The binder covers a surface of a DUF1902 domain-containing protein from Eremococcus coleocola where the edge of an N-terminal strand lies beside a helical face, rich in hydrophobic side chains and flanked by charged ones.

Target sequence: MYYYFEKNKGKWHVKLDGKDKDLLDSFLQVEGASFADLIMDAIQEVKTSRQKSEFSGNTFSLNLDSNQALISDELGEQEIKLTSQDFISIFLFWSRLSRR

Starting binder, a 122-residue nanobody: QVQLQESGGGLVQAGGSLRLSCAASGRIFSMAFFGWFRQAPGKEREFVAAVLRGEVELYNADSVKGRFTISRDNAKNTVSLQMNSLKPEDTAVYYCAALIQDEDDDDYEEYWGQGTQVTVSS

Residues are numbered sequentially along each chain, not by an antibody scheme. All structures and outcomes here were computed, and none was confirmed by experiment.

At the start, the binder's Glu57, Tyr59 and Ala61 made backbone hydrogen bonds to the target strand at Tyr3 and Phe5. Its Phe33, Phe47 and Leu58 gathered around target Phe93, while CDR3 met target Arg96. Each trial was built on the best design so far, the current lead, and compared with it.

## Trial 1: Val56Arg

The Val56Arg form of the binder was predicted to grip the target about as tightly as the starting design. In CDR2, Val56 had rested against target Tyr3 and Asp86. Arginine formed a salt bridge with Asp86 but left Tyr3, and the pose shifted, costing binder Glu57 its backbone bond to Tyr3. Gains and losses may have cancelled, and the mutation was not kept.

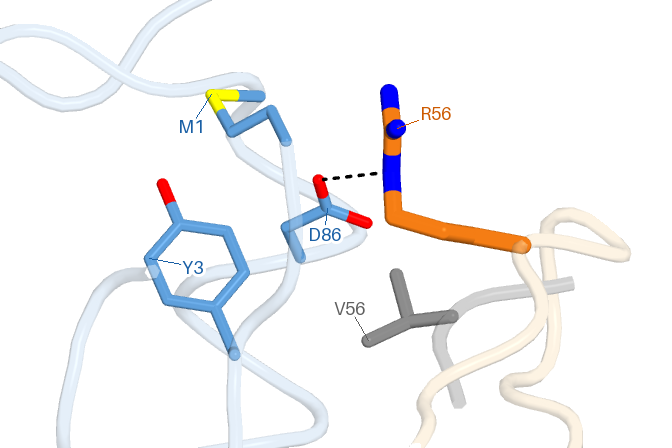
Val56Arg near target Tyr3 and Asp86, with the old side chain gray, the new one orange and target residues blue. Dashes in these pictures mark polar contacts in a single prediction; the text follows the consensus of the predictions, so the two can differ.

## Trial 2: Gln101Trp

Variant Gln101Trp showed a gain in predicted affinity and became the current lead. Gln101, in CDR3, had made no lasting contact, whereas tryptophan lay against target Ile43, Lys47, Ile88 and Leu92. Its broad ring probably helped by covering an unused hydrophobic patch.

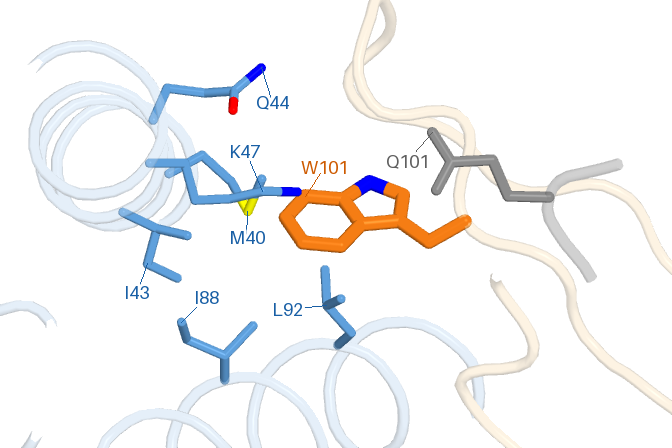
Gln101Trp by target Ile43, Lys47, Ile88 and Leu92, with the old binder laid onto the new pose.

## Trial 3: Val56Arg

All told, Val56Arg on the new lead was expected to bind about the same, and was left out. This time arginine kept both of valine's contacts, target Tyr3 and Asp86, and again bridged to Asp86. Exposed salt bridges often add little, since water already satisfies both charges. Binder Asp62 also drew near the like-charged target Glu6.

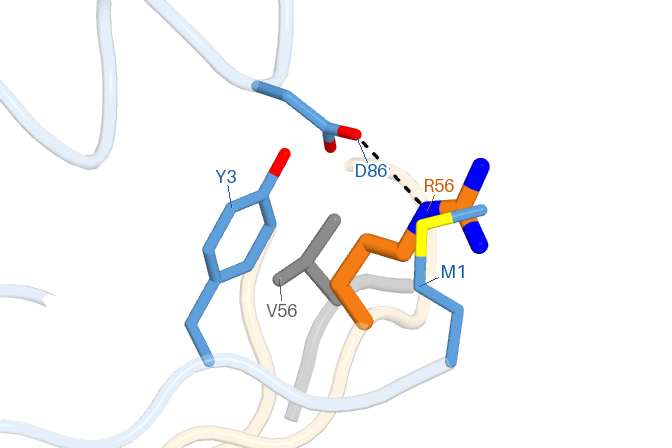
Val56Arg beside target Met1, Tyr3 and Asp86.

## Trial 4: Gly54Tyr/Tyr59Asp

The Gly54Tyr/Tyr59Asp variant's predicted affinity sank far below the current lead's, and it was discarded. In CDR2, Gly54 had grazed target Gln85 and Asp86, while Tyr59 had paired with the target strand and covered its Tyr2 and Tyr4. The variant could not be placed reliably, so crowding at 54 and loss of the ring at 59 both remain conjectures.

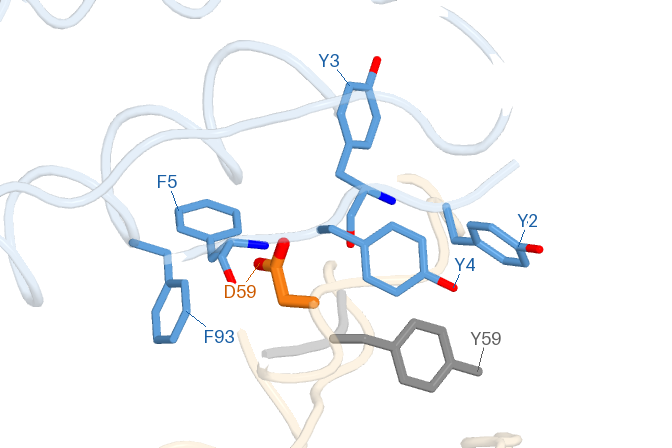
Tyr59Asp by target Tyr2 to Phe5, with the variant laid onto the earlier pose.

## Trial 5: Leu52Ala/Leu58Thr

Following Leu52Ala/Leu58Thr, the binder was predicted to hold the target far less tightly, and the lead stood. These CDR2 leucines had touched target Ser89 and Ile90 (Leu52) and Tyr3, Phe5 and Phe93 (Leu58). Again no trustworthy pose emerged. Shrinking both plausibly hollowed out the hydrophobic center, though their shares could not be separated.

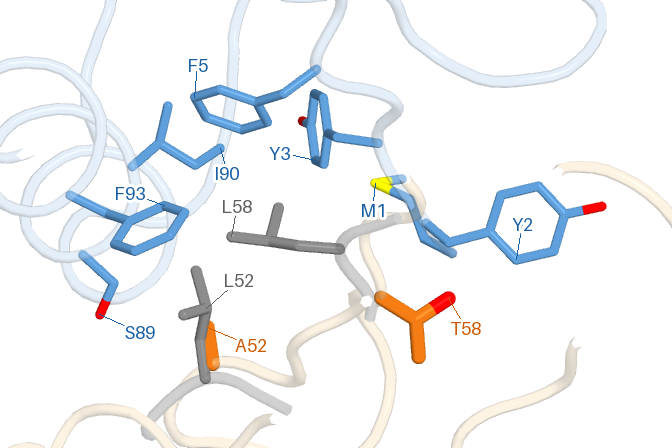
Leu52Ala/Leu58Thr near target Tyr3, Phe5, Ser89, Ile90 and Phe93, with the variant laid onto the earlier pose.

## Trial 6: Leu99Asp

As far as predicted binding went, Leu99Asp was detrimental and was dropped. Leu99, in CDR3, had no stable contact in the current lead. Aspartate made a salt bridge with target Arg96, while binder Tyr108 traded its packing on Arg96 for target Leu92. Stripping water from a carboxylate near target Phe93 may have cost more than the bridge returned.

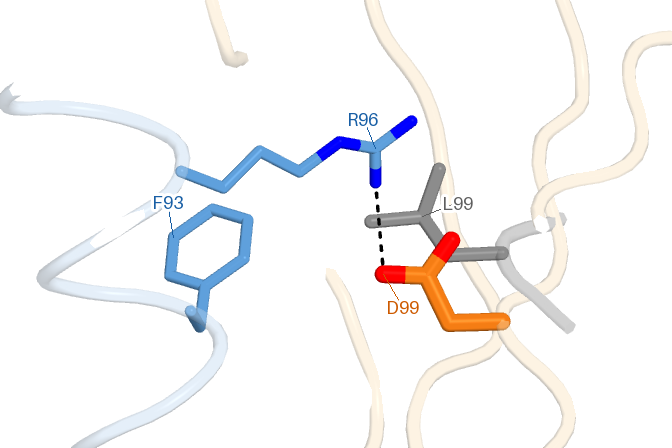
Leu99Asp beside target Phe93 and Arg96.

## Trial 7: Glu57Ile/Tyr108Phe

The Glu57Ile/Tyr108Phe form was predicted to grip more tightly and became the current lead. In CDR2, Ile57 kept glutamate's contact with target Tyr2 and backbone bond to Tyr3, though not the bond to Met1. In CDR3, Phe108 gave up tyrosine's hydrogen bond to target Arg96 but packed against both Arg96 and Leu92. Each put a less polar side chain against nonpolar surface, but neither can be credited alone.

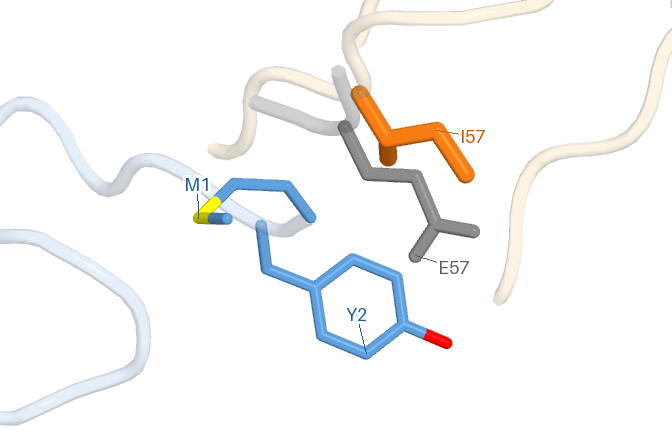
Glu57Ile beside target Met1 and Tyr2.

## Trial 8: Gly54Ser

Variant Gly54Ser gained computed affinity and was carried forward. Glycine had made no persistent contact, whereas serine hydrogen-bonded to target Asp86. A small hydroxyl suits a nearby carboxylate, which may explain the gain. Packing also rearranged around target Phe93, which gained binder Phe37 and Leu99 and lost Leu58.

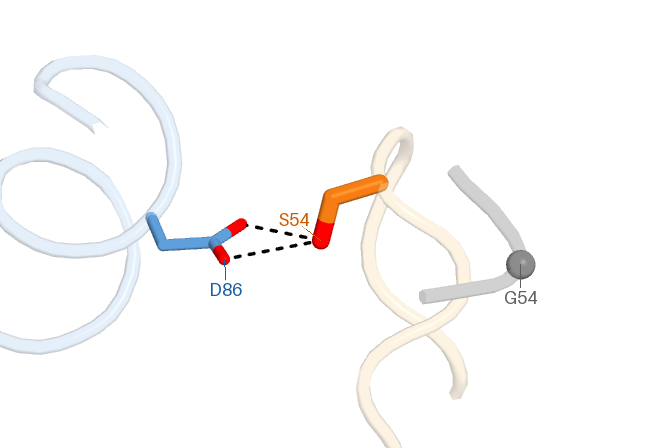
Gly54Ser by target Asp86, with the old binder laid onto the new pose.

## Trial 9: Asp105Met

Overall, the Asp105Met variant was predicted to bind about as well as the current lead and was not adopted. This CDR3 position had hydrogen-bonded to target Gln44 through its backbone, and with methionine it also reached Lys47 that way. The side chain itself seemed to have little to do.

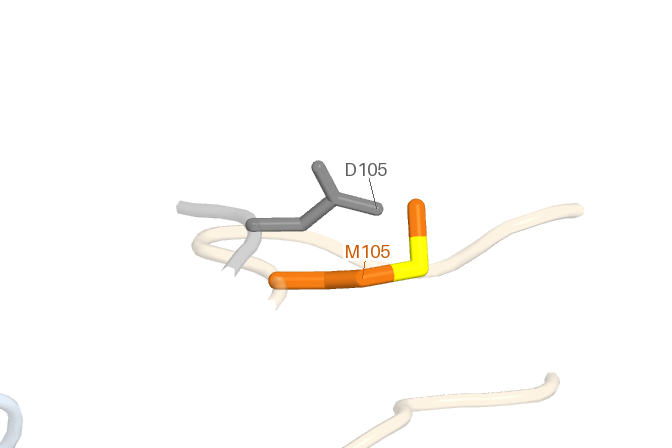
Asp105Met, with no target residue close enough to be drawn.

## Trial 10: Asp105Asn/Asp107Gln

The Asp105Asn/Asp107Gln variant's modelled affinity fell below the current lead's, so it was rejected. Asn105 lost the backbone bond to target Gln44, and Gln107, replacing an aspartate with no regular partner, only brushed Gln44. Binder Trp101 also left target Ile88 and Leu92. Removing two charges may have reshaped CDR3, but the cause could not be pinned on either mutation.

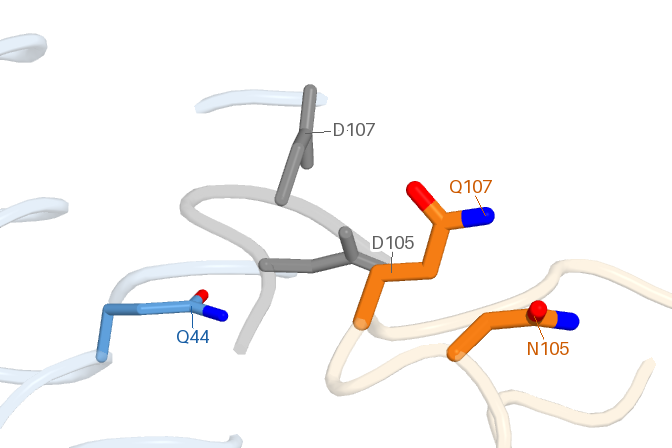
Asp105Asn/Asp107Gln near target Gln44, with the old binder laid onto the new pose.

## Trial 11: Phe33Leu/Trp101Tyr

After Phe33Leu/Trp101Tyr, the binder was expected to bind more tightly, and it became the current lead. In CDR1, Leu33 kept phenylalanine's contact with target Phe93, which binder Leu58 also regained. Tyr101 lost tryptophan's contact with target Ile43, retained Lys47, Ile88 and Leu92, and added a hydrogen bond to Lys47. Tyrosine plausibly suits a hydrophobic patch with a polar rim, although the gain belongs to the pair.

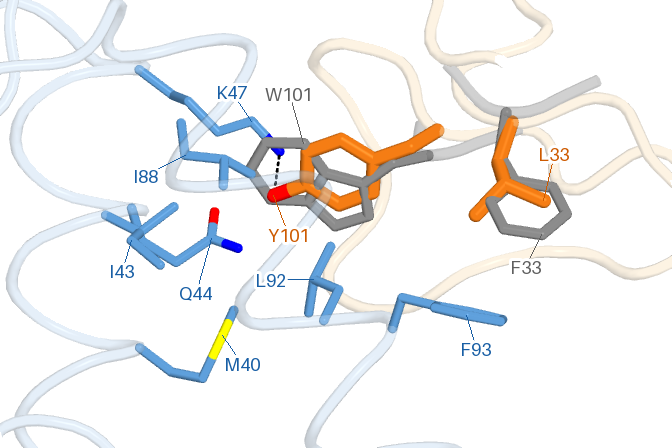
Phe33Leu/Trp101Tyr by target Ile43, Lys47, Ile88, Leu92 and Phe93.

## Trial 12: Leu52Val

For predicted binding, Leu52Val was severely detrimental and was not kept. Leucine had spanned target Asp86, Ser89 and Ile90, but valine reached only Ser89, and binder Ser54 lost its hydrogen bond to Asp86. One carbon shorter and branched closer to the backbone, valine apparently could not fill the space.

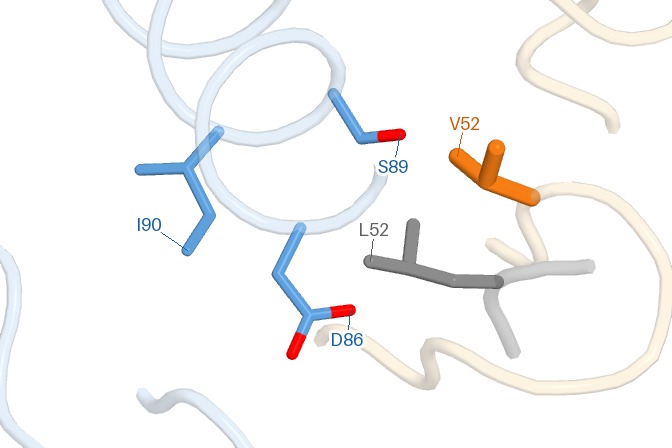
Leu52Val beside target Asp86, Ser89 and Ile90.

## Trial 13: Leu58Val

The Leu58Val form was modelled to grip far less tightly, leaving the lead unchanged. Valine kept target Phe5 and Phe93 but lost Tyr3, and binder Phe47 came away from target Phe5 and Leu97. Leucine's shape seemed to matter for holding this aromatic cluster together.

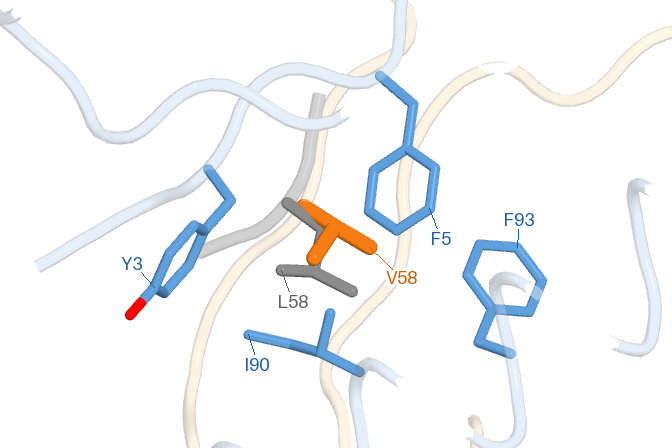
Leu58Val among target Tyr3, Phe5, Ile90 and Phe93.

## Trial 14: Leu58Phe/Asp106Asn

Variant Leu58Phe/Asp106Asn suffered a large loss in predicted affinity and was discarded. Phe58 kept leucine's partners and added target Ile90, which binder Leu52 lost. In CDR3, Asp106 had only skimmed target Met40, Gln44 and Leu92, whereas asparagine packed against Met40 and hydrogen-bonded to Gln44. Both positions gained contacts, so these alone did not explain the loss.

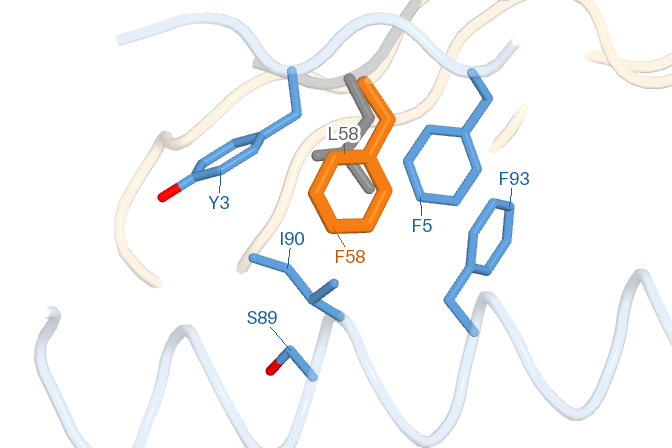
Leu58Phe among target Tyr3, Phe5, Ser89, Ile90 and Phe93.

## Trial 15: Ile57Val/Asp106Glu

On balance, the Ile57Val/Asp106Glu variant was expected to bind much like the current lead, which stayed. Val57 preserved isoleucine's contact with target Tyr2 and its backbone bonds to Met1 and Tyr3. Glu106 remained as marginal as aspartate. Both conservative changes appeared to be tolerated.

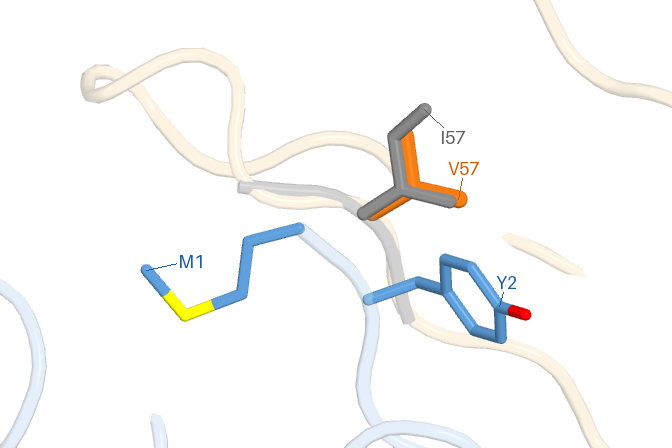
Ile57Val beside target Met1 and Tyr2.

## Trial 16: Asp106Asn

The Asp106Asn variant's predicted affinity stayed about level with the current lead's, and it was set aside. Asparagine turned a glancing contact into packing on target Met40 and a hydrogen bond to its backbone. However, binder Tyr101, Asp102 and Glu103 lost their hydrogen bonds to target Lys47, perhaps offsetting the new contacts.

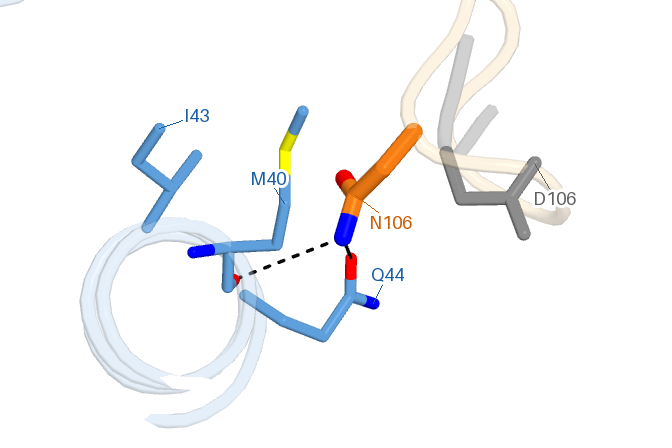
Asp106Asn beside target Met40, Ile43 and Gln44.

## Trial 17: Leu58Phe

With Leu58Phe alone, the binder was predicted to bind far less tightly, and the mutation was dropped. The ring added target Ser89 and Ile90 to leucine's contacts, but binder Leu52 again lost Ile90 and Arg53 lost target Gln85. Phenylalanine probably crowded its neighbors, and it was enough to account for the loss in trial 14. Since valine also fared poorly, this site appeared to need a close fit.

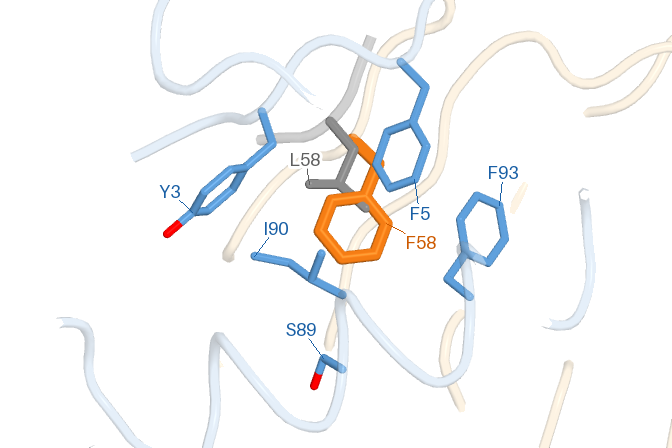
Leu58Phe alone among target Tyr3, Phe5, Ser89, Ile90 and Phe93.

## Trial 18: Leu52Lys/Asp107Gln

In terms of computed binding, Leu52Lys/Asp107Gln was strongly detrimental and was rejected. Lysine gave up target Asp86 and Ile90 and only grazed Ser89, while the bond from binder Ser54 to Asp86 disappeared. Gln107 lost the salt bridge that aspartate by then made with target Arg99. A flexible, charged side chain likely fitted leucine's place poorly, but either mutation could have contributed.

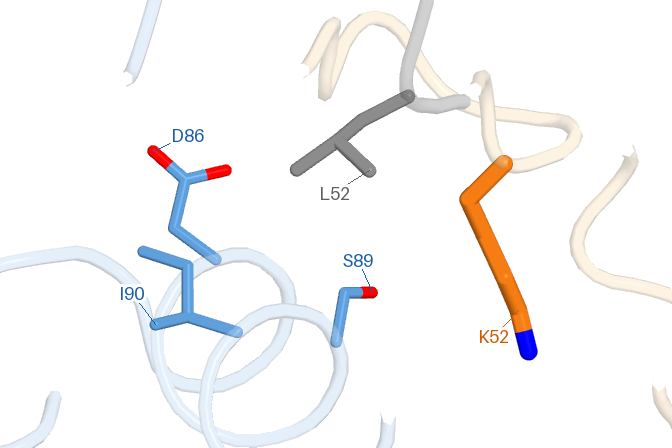
Leu52Lys beside target Asp86, Ser89 and Ile90.

## Trial 19: Leu52Phe/Tyr59Ser

The Leu52Phe/Tyr59Ser form was predicted to grip far less tightly and was not kept. Despite its size, Phe52 touched only target Ser89, losing Asp86 and Ile90. Ser59 retained the backbone bonds to target Tyr3 and Phe5 and the contact with Tyr4, but lost Tyr2. Strand pairing alone was apparently insufficient, though the two mutations' effects were not separated.

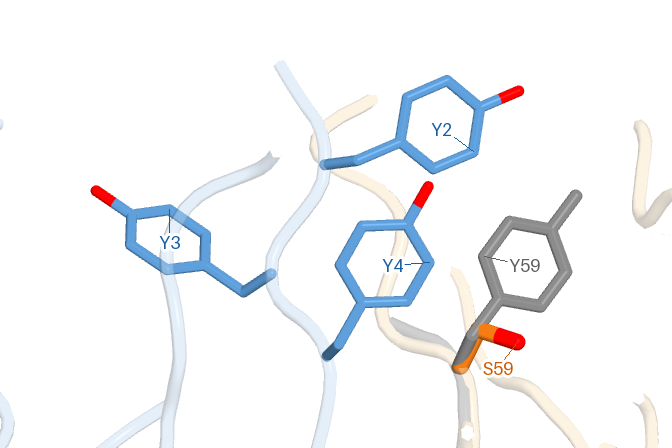
Tyr59Ser beside target Tyr2, Tyr3 and Tyr4.

## The final design and what the target wants

The best design came from trial 11 and carried Phe33Leu, Gly54Ser, Glu57Ile, Gln101Tyr and Tyr108Phe. It was predicted to bind far more strongly than the start, with a confidently modelled interface.

Final sequence: QVQLQESGGGLVQAGGSLRLSCAASGRIFSMALFGWFRQAPGKEREFVAAVLRSEVILYNADSVKGRFTISRDNAKNTVSLQMNSLKPEDTAVYYCAALIYDEDDDDFEEYWGQGTQVTVSS

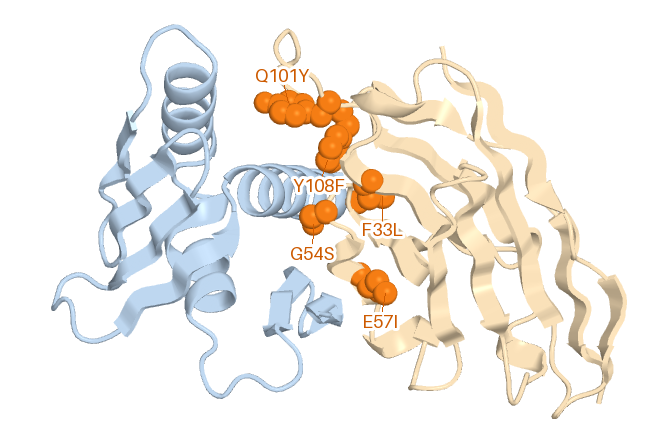
The final complex, with the target pale blue, the binder pale orange and side chains that differ from the start as orange spheres.

The predictions favor a binder that pairs with the target strand through the backbone of positions 57, 59 and 61 and packs closely against the helices beside it. Leucine was preferred at binder 58, among target Tyr3, Phe5 and Phe93, and at 52, against target Asp86, Ser89 and Ile90. Every variant that replaced either fared far worse. Binder Tyr59 is worth retaining, although it was only changed alongside other mutations.

Around that center, the predictions favor serine at binder 54 for target Asp86 and an aromatic ring at 101 for target Lys47, Ile88 and Leu92. Leu33, Ile57 and Phe108 supplied hydrophobic contacts in the best design, but each arrived as half of a pair. Binder positions 56, 105 and 106 tolerated single changes without predicted benefit.

The models argue against resizing the two central leucines, putting an acid at binder 99 near target Phe93, or neutralizing binder Asp105 and Asp107 together. An added salt bridge or extra contact was not by itself a sign of better predicted binding.